A binder for this site on the DUF4276 family protein from Methylococcaceae had to settle on a chemically mixed surface. Lysines and arginines lay close to acidic side chains, with aromatic rings and small polar groups among them, spread over helices, a strand and a loop. The problem was to complement these neighbours all at once with a minibinder of 71 residues. All structures and outcomes here came from a structural model, and are plausible predictions that no experiment has checked.

Target sequence: MNRNAHVFILCEDTVHYHFARKYFELLGFDTRKIRGDFNPKGRSTGSGAEFVKARYEKEVQAFRSKITYLDYILVVIIDDDTIGNAQHLKPTPLADEAILIFSPIRNIESWFCYIDTGDLDIEEPDEKGKIKDYAPHYKKGSKPTEFAKKLKAEICLKGLPNTAPSSLRQACNELARLKN

Starting binder, which served as the first template: QKISDFDYSKLKIFAKHFKENYPFEIDRPDKEDFYYFFDDKYGDNPKNKALVKSAEENLDDYYKEFLKLLQ

Structure prediction before any mutation:
């Protein structure tokens, strides 16, 4: 893993950004080379996914230009609270590109719930097919950097158990692509 | 609102830390970003619990002073 790489985080809001920024800091990335872009209206806007979708292609093209002269990682975070937000992101990253897509189901607060309590059912739909929204529970007083610390940077790279929430396991698999 | 001498000294240290470690964020984080960086710097140490609480409760005053210290 090249910890001297520049990291750019395209995401929905400040909660996404601070969680990911802190996680990359804990992995040993240089804080002077970490940047982000997110919806300026804040973490609570319903337009966060649209912000990411509107900017994704441009950031992929910027990535492809920058890797010709920099070590560069593009991180994209988009909640999968409706069917296929991440599936709408075009172009699809190539297998050898350090373009990491993280798509929490239903949202990043579901990951916080798992990290906080070990709840394995955060992605389970109810009787009406709806996945519980943990944002109200963690929105007030939420400390995304505390959850990044609790997750422990090396656990993701060593692998989560097969009972862990699927979207978090997929995010860890994306991160593992940076190993050599 | 008045920021205590102790808290002001911590804001000075924090502003220097921020400039040194987040040069690309120096385009003035908003209040929420300021709080998350400040809490991340100080919030793990129980001795700073009152500091972080005061910053949260008086966020506008602490943020304005932080912006002055960034200059």
């Amino acid at each position: 893993m090249n910890r001297n790489a520049h990291v750019f985080i395209l995401c929905e809001d400040t909660v996404h950004y601070h969680f990911a920024r802190k996680y990359f800091e804990l992995l040993g990335f240089d804080t002077r080379k970490i940047r982000g872009d997110f919806n300026p209206k804040g973490r609570s806007t319903g337009s966060g996914a649209e912000f990411v979708k509107a900017r994704y292609e441009k950031e992929v093209q910027a990535f492809r230009s920058k890797i010709t002269y920099l070590d560069y990682i593009l991180v994209v975070i988009i909640d999968d609270d409706t069917i296929g937000n991440a599936q709408h992101l075009k172009p699809t990253p190539l297998a050898d590109e350090a373009i990491l897509i993280f798509s929490p189901i239903r949202n990043i607060e579901s990951w916080f719930c798992y990290i906080d309590t070990g709840d394995l059912d955060i992605e389970e739909p109810d009787e009406k097919g709806k996945i519980k929204d943990y944002a109200p529970h963690y929105k007030k007083g939420s400390k995304p950097t505390e959850f990044a610390k609790k997750l422990k940077a090396e656990i993701c790279l060593k692998g989560l158990p097969n009972t862990a929430p699927s979207s978090l396991r997929q995010a860890c698999n994306e991160l593992a692509r940076l190993k050599n | 609102q008045k920021i205590s001498d102790f808290d002001y000294s911590k804001l000075k240290i924090f502003a220097k830390h921020f400039k040194e470690n987040y040069p690309f964020e120096i385009d003035r984080p908003d209040k929420e970003d300021f709080y998350y960086f400040f809490d991340d710097k100080y919030g793990d140490n129980p001795k700073n619990k009152a500091l972080v609480k005061s910053a949260e409760e008086n966020l506008d005053d602490y943020y304005k002073e932080f912006l002055k210290l960034l200059q």

Each candidate was made from the template, meaning the best design up to that point, and compared with it.

The first candidate was Glu32→Asp + Asp44→Glu. Glu32, in the binder's second helix, packed against target Thr14, while Asp44, in the loop beyond that helix, formed a salt bridge with target Lys149. Relative to the template, the pair made a poorer predicted binder. The model could not place it reliably, so there were no new contacts to read. Both mutations preserved charge, which suggested that side-chain length mattered at one position or both. The template was kept.

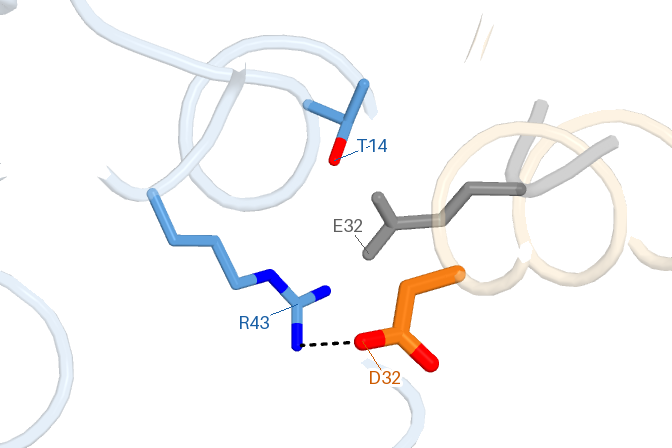
Glu32→Asp beside target Thr14 and Arg43, with the old side chain in gray, the new one in orange and target residues in blue, as in all the close-ups. The close-ups each come from a single predicted structure, whose polar contacts are dashed; the text follows the consensus of the predictions, so the two can differ.

Phe24→Asp + Phe37→Gln replaced two aromatic rings. Phe24, in the loop between the binder's first two helices, lay against target Arg32 and Arg35, and Phe37, in the second helix, rested on target His18 and Arg21. The resulting binder was predicted to be looser than the template and was dropped. Its position on the target was uncertain. Polar replacements may have removed useful nonpolar packing, though the cost could not be divided between them.

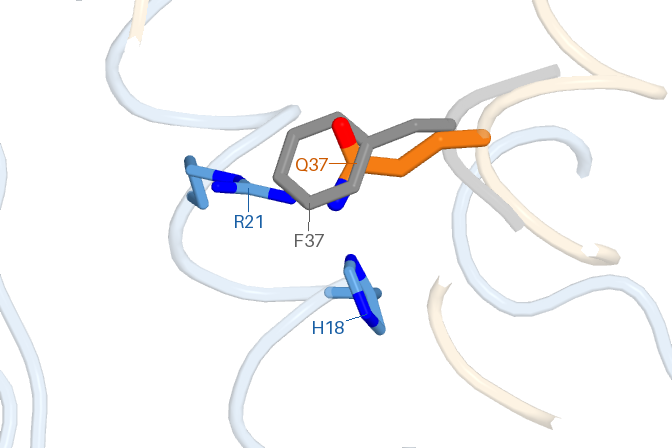
Phe37→Gln with target His18 and Arg21.

Glu32→Asp + Asp39→Leu altered two acids in the second helix. Glu32 touched target Thr14, and Asp39 packed against target Lys143 and formed a salt bridge with it, while also sitting near the like-charged target Glu146. This variant showed poorer predicted binding and was set aside, with no dependable docking geometry. Leucine could not have kept the salt bridge. Glu32→Asp had now appeared in two weaker candidates, which made it suspect, but it had not been tested alone.

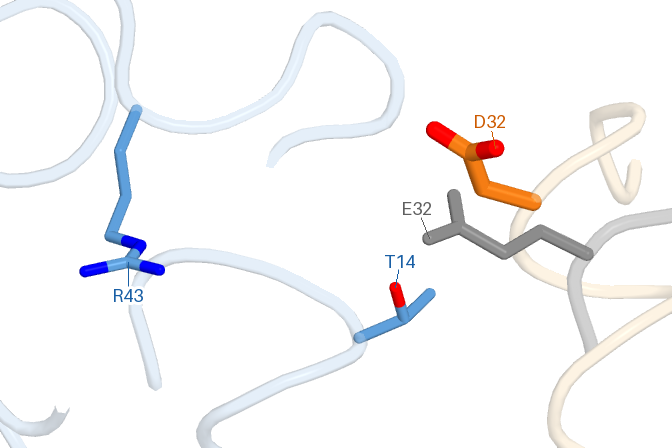
Glu32→Asp near target Thr14 and Arg43.

In Phe6→Glu + Phe24→Leu, the first mutation fell in the binder's first helix, at a residue with no consistent target contact. The second replaced the ring lying on target Arg32 and Arg35. Computed binding went down against the template, which stayed in place. No trustworthy complex emerged. A charge at position 6 might have disturbed the binder's own fold, or leucine might have fitted the loop less well, and this candidate could not distinguish the two.

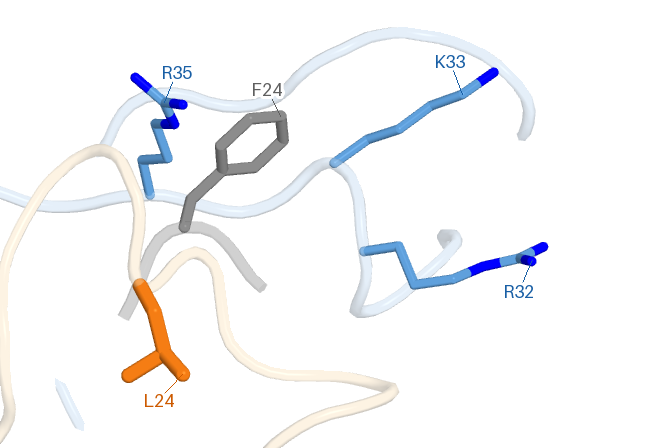
Phe24→Leu with target Arg32, Lys33 and Arg35, the variant overlaid on the template's pose.

Asp33→Ser was a single mutation in the second helix, where the aspartate hydrogen-bonded to target Thr14 and His18. It made the design a far better predicted binder than the template. Serine kept a hydrogen bond to His18 and also packed against it. Binder Tyr35 came to rest on target Lys143, while binder Asp44 moved near target Glu146. Several contacts disappeared, including the hydrogen bonds from binder Asn21 to target Thr31 and from binder Tyr22 to target Glu25, and the packing of binder Glu32 on Thr14. The gain therefore probably reflected fit more than added contacts: a small neutral hydroxyl could partner the histidine without the cost of stripping water from a carboxylate. This candidate became the template.

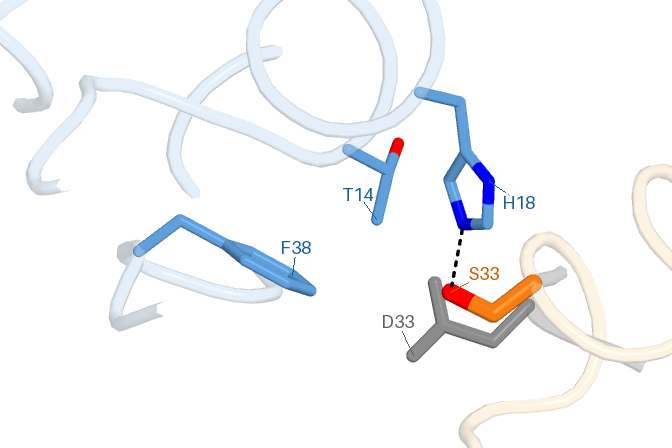
Asp33→Ser among target Thr14, His18 and Phe38.

Glu25→Asp shortened an acid in the binder's connecting loop. The glutamate packed against and hydrogen-bonded to target Tyr17, and formed a salt bridge with target Arg21. The resulting binder was predicted to be about as tight as the template. Aspartate paired with target Arg35 instead, and neighbouring binder Phe24 lost its packing on target Arg32, Lys33 and Arg35. The loop seemed able to exchange one arginine partner for another at little net cost. Glu25 was retained.

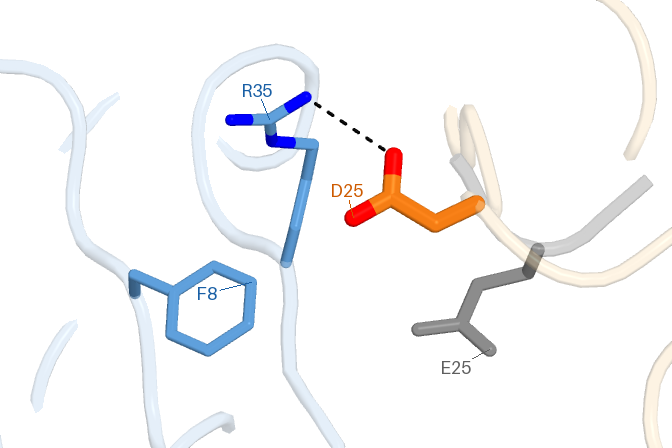
Glu25→Asp with target Phe8 and Arg35, the template overlaid on the new pose.

Ser33→Leu put a larger, nonpolar side chain where serine hydrogen-bonded to and packed against target His18. The variant showed far poorer predicted binding. Leucine did touch target Thr14, His18 and Phe38, and binder Asn21, Arg28 and Glu32 gained packing too. However, the hydrogen bond was gone, binder Phe24 slipped off target Arg32 and Lys33, and binder Tyr35 left target Lys143. Taken together, aspartate, serine and leucine suggested that this spot suited a small, uncharged hydrogen-bonding group, and that extra bulk shifted the surrounding interface. Serine stayed.

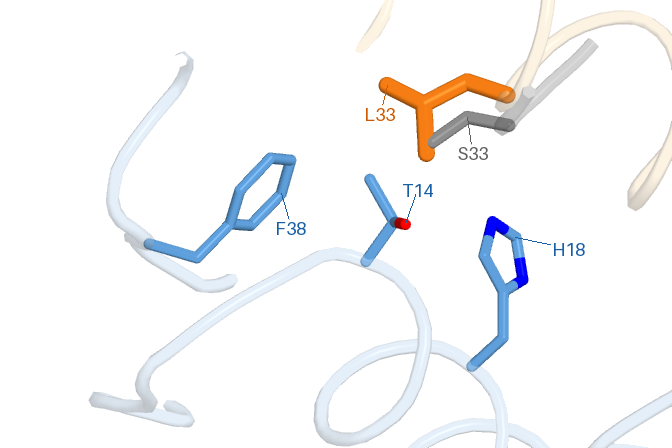
Ser33→Leu among target Thr14, His18 and Phe38.

Asp40→Phe changed a second-helix residue that packed on target Lys22 and formed salt bridges with both Lys22 and Lys149, although it also lay near target Glu25. Predicted binding fell sharply against the template, and the model found no convincing placement. A bulky neutral ring could not replace a carboxylate held between two lysines, and those attractions apparently outweighed any repulsion from the nearby glutamate. The mutation was discarded.

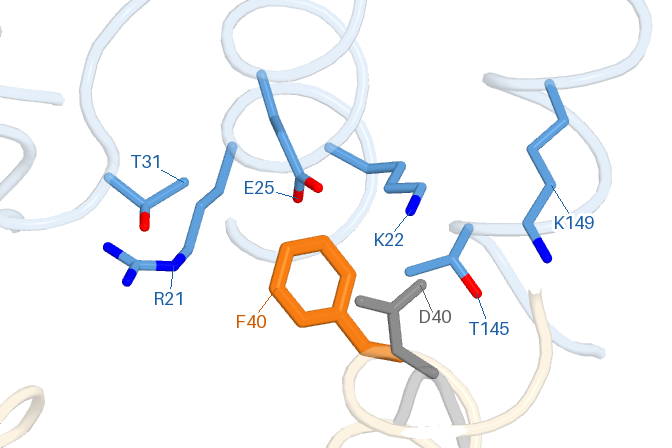
Asp40→Phe surrounded by target Arg21, Lys22, Glu25, Thr31, Thr145 and Lys149.

Tyr22→Arg was made at the start of the connecting loop, where the tyrosine packed against target Arg21 and Thr31. Relative to the template, it gave a much poorer predicted binder, whose orientation on the target was unresolved. The likely explanation was that it removed a flat packing surface and brought a positive charge up to a target arginine. Tyr22 remained.

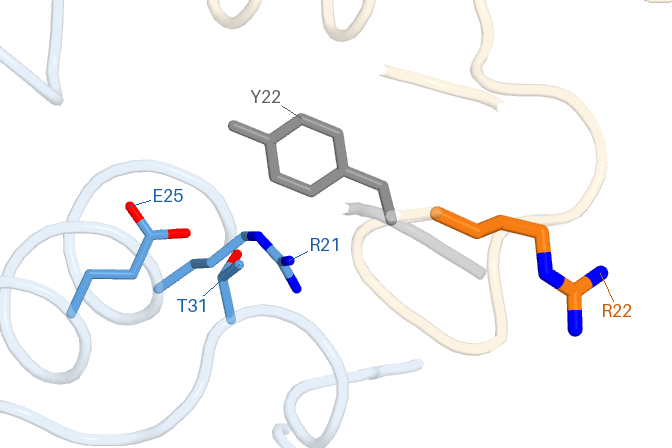
Tyr22→Arg with target Arg21, Glu25 and Thr31, the variant overlaid on the template's pose.

Asp40→Trp + Asp44→Leu exchanged two acids for hydrophobic residues. Asp40 bridged target Lys22 and Lys149, and Asp44 also paired with Lys149 while lying close to target Glu146. This binder was expected to be far looser than the template and was not pursued. Its bound arrangement could not be determined. The result agreed with Asp40→Phe in suggesting that these lysines needed a counter-charge, but it did not reveal how much Asp44 contributed separately.

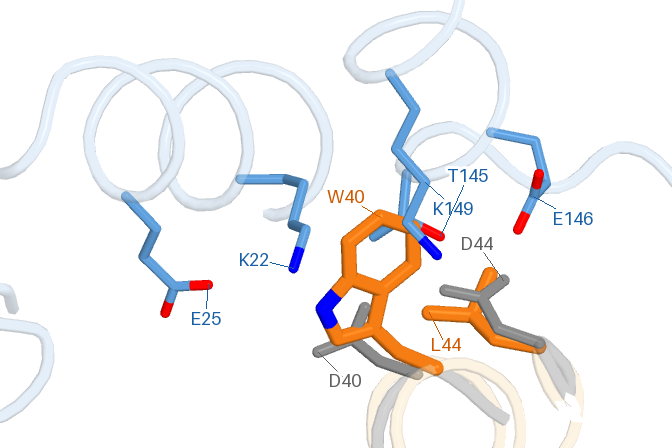
Asp40→Trp + Asp44→Leu near target Lys22, Glu146 and Lys149, the variant overlaid on the template's pose.

Glu20→Ala + Glu25→Asp involved a first-helix glutamate that only grazed target Arg32, along with the loop glutamate that engaged target Tyr17 and Arg21. The variant showed essentially unchanged predicted binding. Ala20 remained at the fringe of Arg32, and Asp25 again formed a salt bridge with target Arg35, this time packing on it as well. Binder Phe24 lost contact with target Arg32 and Lys33. Since Glu25→Asp alone had been neutral, the Glu20 side chain seemed to add little. Neither mutation was carried forward.

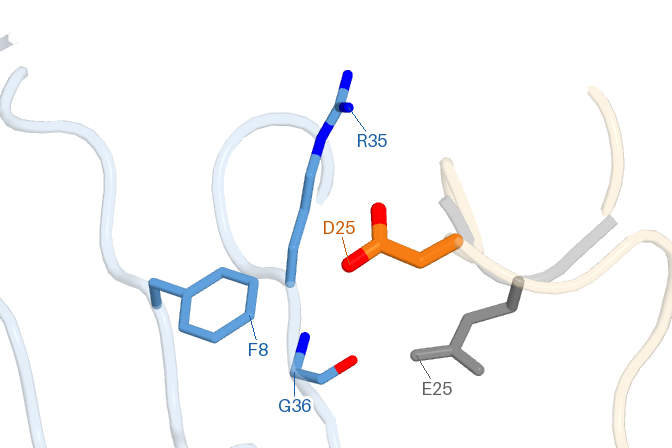
Glu25→Asp with target Phe8, Arg35 and Gly36, the template overlaid on the new pose.

Asp39→Asn + Asp44→Glu modified two residues flanking target Glu146. Asp39 packed and formed a salt bridge with target Lys143, and Asp44 paired with target Lys149. Computed binding was down against the template. Asn39 still packed on Lys143 but lost the ionic pairing, while Glu44 kept its salt bridge and added packing on Lys149. Neither now made a like-charge approach to Glu146, and binder Asn21 gained packing and a backbone hydrogen bond with target Thr31. Most of this looked favorable, so the contacts explained the decline poorly. The lost salt bridge and the longer side chain at position 44 were both possible causes. The template was unchanged.

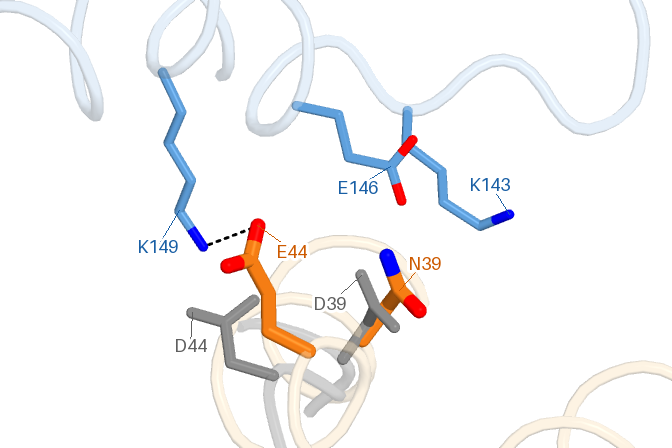
Asp39→Asn + Asp44→Glu with target Lys143, Glu146 and Lys149.

Asn21→His + Phe24→Leu reworked the end of the first helix and the adjoining loop. Asn21 only brushed target Arg21, Thr31 and Arg32, whereas Phe24 packed on target Arg32, Lys33 and Arg35. Together the mutations made a better predicted binder than the template. His21 formed a backbone hydrogen bond with Thr31 and a main-chain-to-main-chain bond with Arg32. Leu24 kept packing on Lys33 and Arg35, and binder Glu32 regained target Thr14. The pair may have let this stretch of backbone seat more closely, though neither could be credited alone. Leucine at position 24 was evidently acceptable here, which cast some suspicion on Phe6→Glu in the earlier pairing, albeit on a different template. This candidate became the new template.

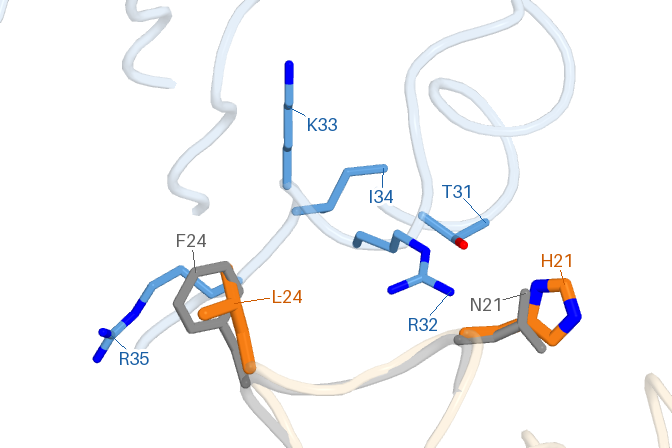
Asn21→His + Phe24→Leu along target Thr31, Arg32, Lys33, Ile34 and Arg35.

Asp30→Asn + Tyr35→Leu changed two peripheral residues. Asp30, in the connecting loop, made only glancing contact with target Thr14 and Phe38, and Tyr35, in the second helix, now scarcely reached target Lys143. The resulting binder was predicted to be tighter than the template and replaced it. Asn30 packed on Phe38, while Leu35 had no persistent target contact. Binder Tyr36 gained packing on Thr14, and binder Asp44 no longer sat close to target Glu146. A neutral amide may have lain more comfortably against the aromatic ring, and leucine may have steadied the helix, but their shares were not separated.

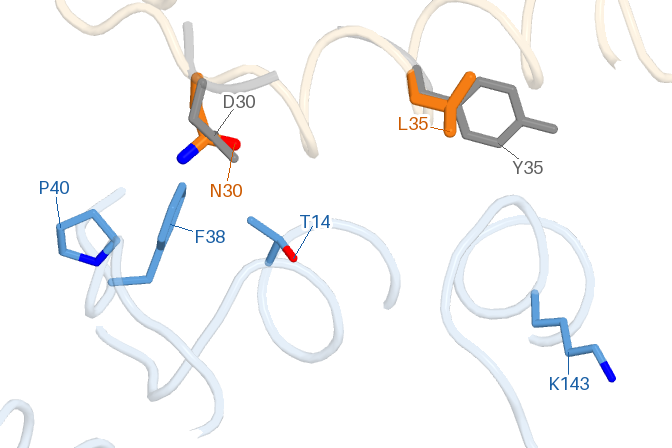
Asp30→Asn + Tyr35→Leu with target Thr14, Phe38, Pro40 and Lys143.

Glu32→Pro + Asp39→Pro both fell in the second helix. Glu32 hydrogen-bonded to and packed against target Thr14, while the only notable feature of Asp39 in this template was its nearness to target Glu146. The variant showed far poorer predicted binding and had no well-defined position on the target. Proline lacks a backbone amide hydrogen, so the substitutions could have distorted the helix that carried much of the interface, besides removing the side-chain bond to Thr14. The template was kept.

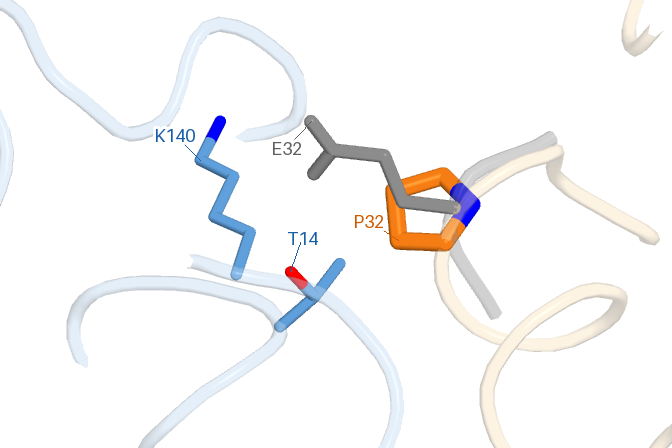
Glu32→Pro near target Thr14 and Lys140, the variant overlaid on the template's pose.

The best design overall carried Asn21→His + Phe24→Leu + Asp30→Asn + Asp33→Ser + Tyr35→Leu. It was predicted to bind far better than the starting binder, and its interface was modelled with confidence.

Final sequence: QKISDFDYSKLKIFAKHFKEHYPLEIDRPNKESFLYFFDDKYGDNPKNKALVKSAEENLDDYYKEFLKLLQ

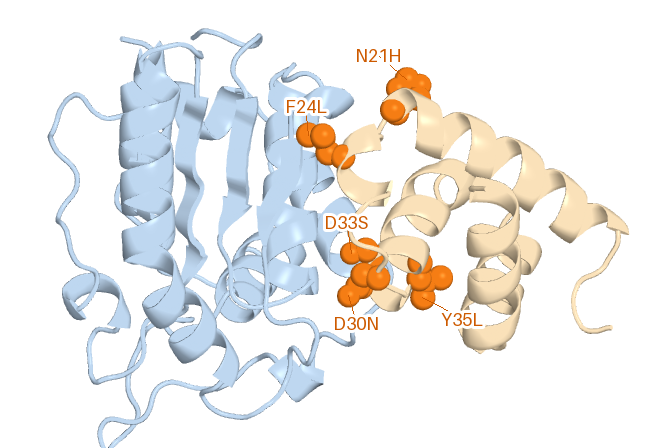
The whole final complex, with the target in pale blue, the binder in pale orange and the side chains that differ from the start as orange spheres.

The predictions favored an interface carried by the binder's second helix and the loop before it. The clearest preferences, each supported by single mutations, were a small neutral hydroxyl at binder position 33 against target His18, an acid at 40 between target Lys22 and Lys149, and tyrosine at 22 against target Arg21 and Thr31. Binder Tyr36 and Phe37 supplied aromatic packing around His18, Glu32 engaged target Thr14, and Asp44 paired with Lys149, although none of these was tested alone. Along the loop, the model favored backbone hydrogen bonds from position 21 to target Thr31 and Arg32, a nonpolar residue at 24 over target Arg32, Lys33 and Arg35, and an acid of either length at 25. A neutral amide at 30, beside target Phe38, was favored as part of a pair.

The predictions argued against bulk or negative charge at binder position 33, large aromatics at 40, arginine at 22 and prolines in the second helix. They also suggested caution with the acids at 32, 39 and 44, where even conservative replacements appeared only in candidates predicted to bind more weakly.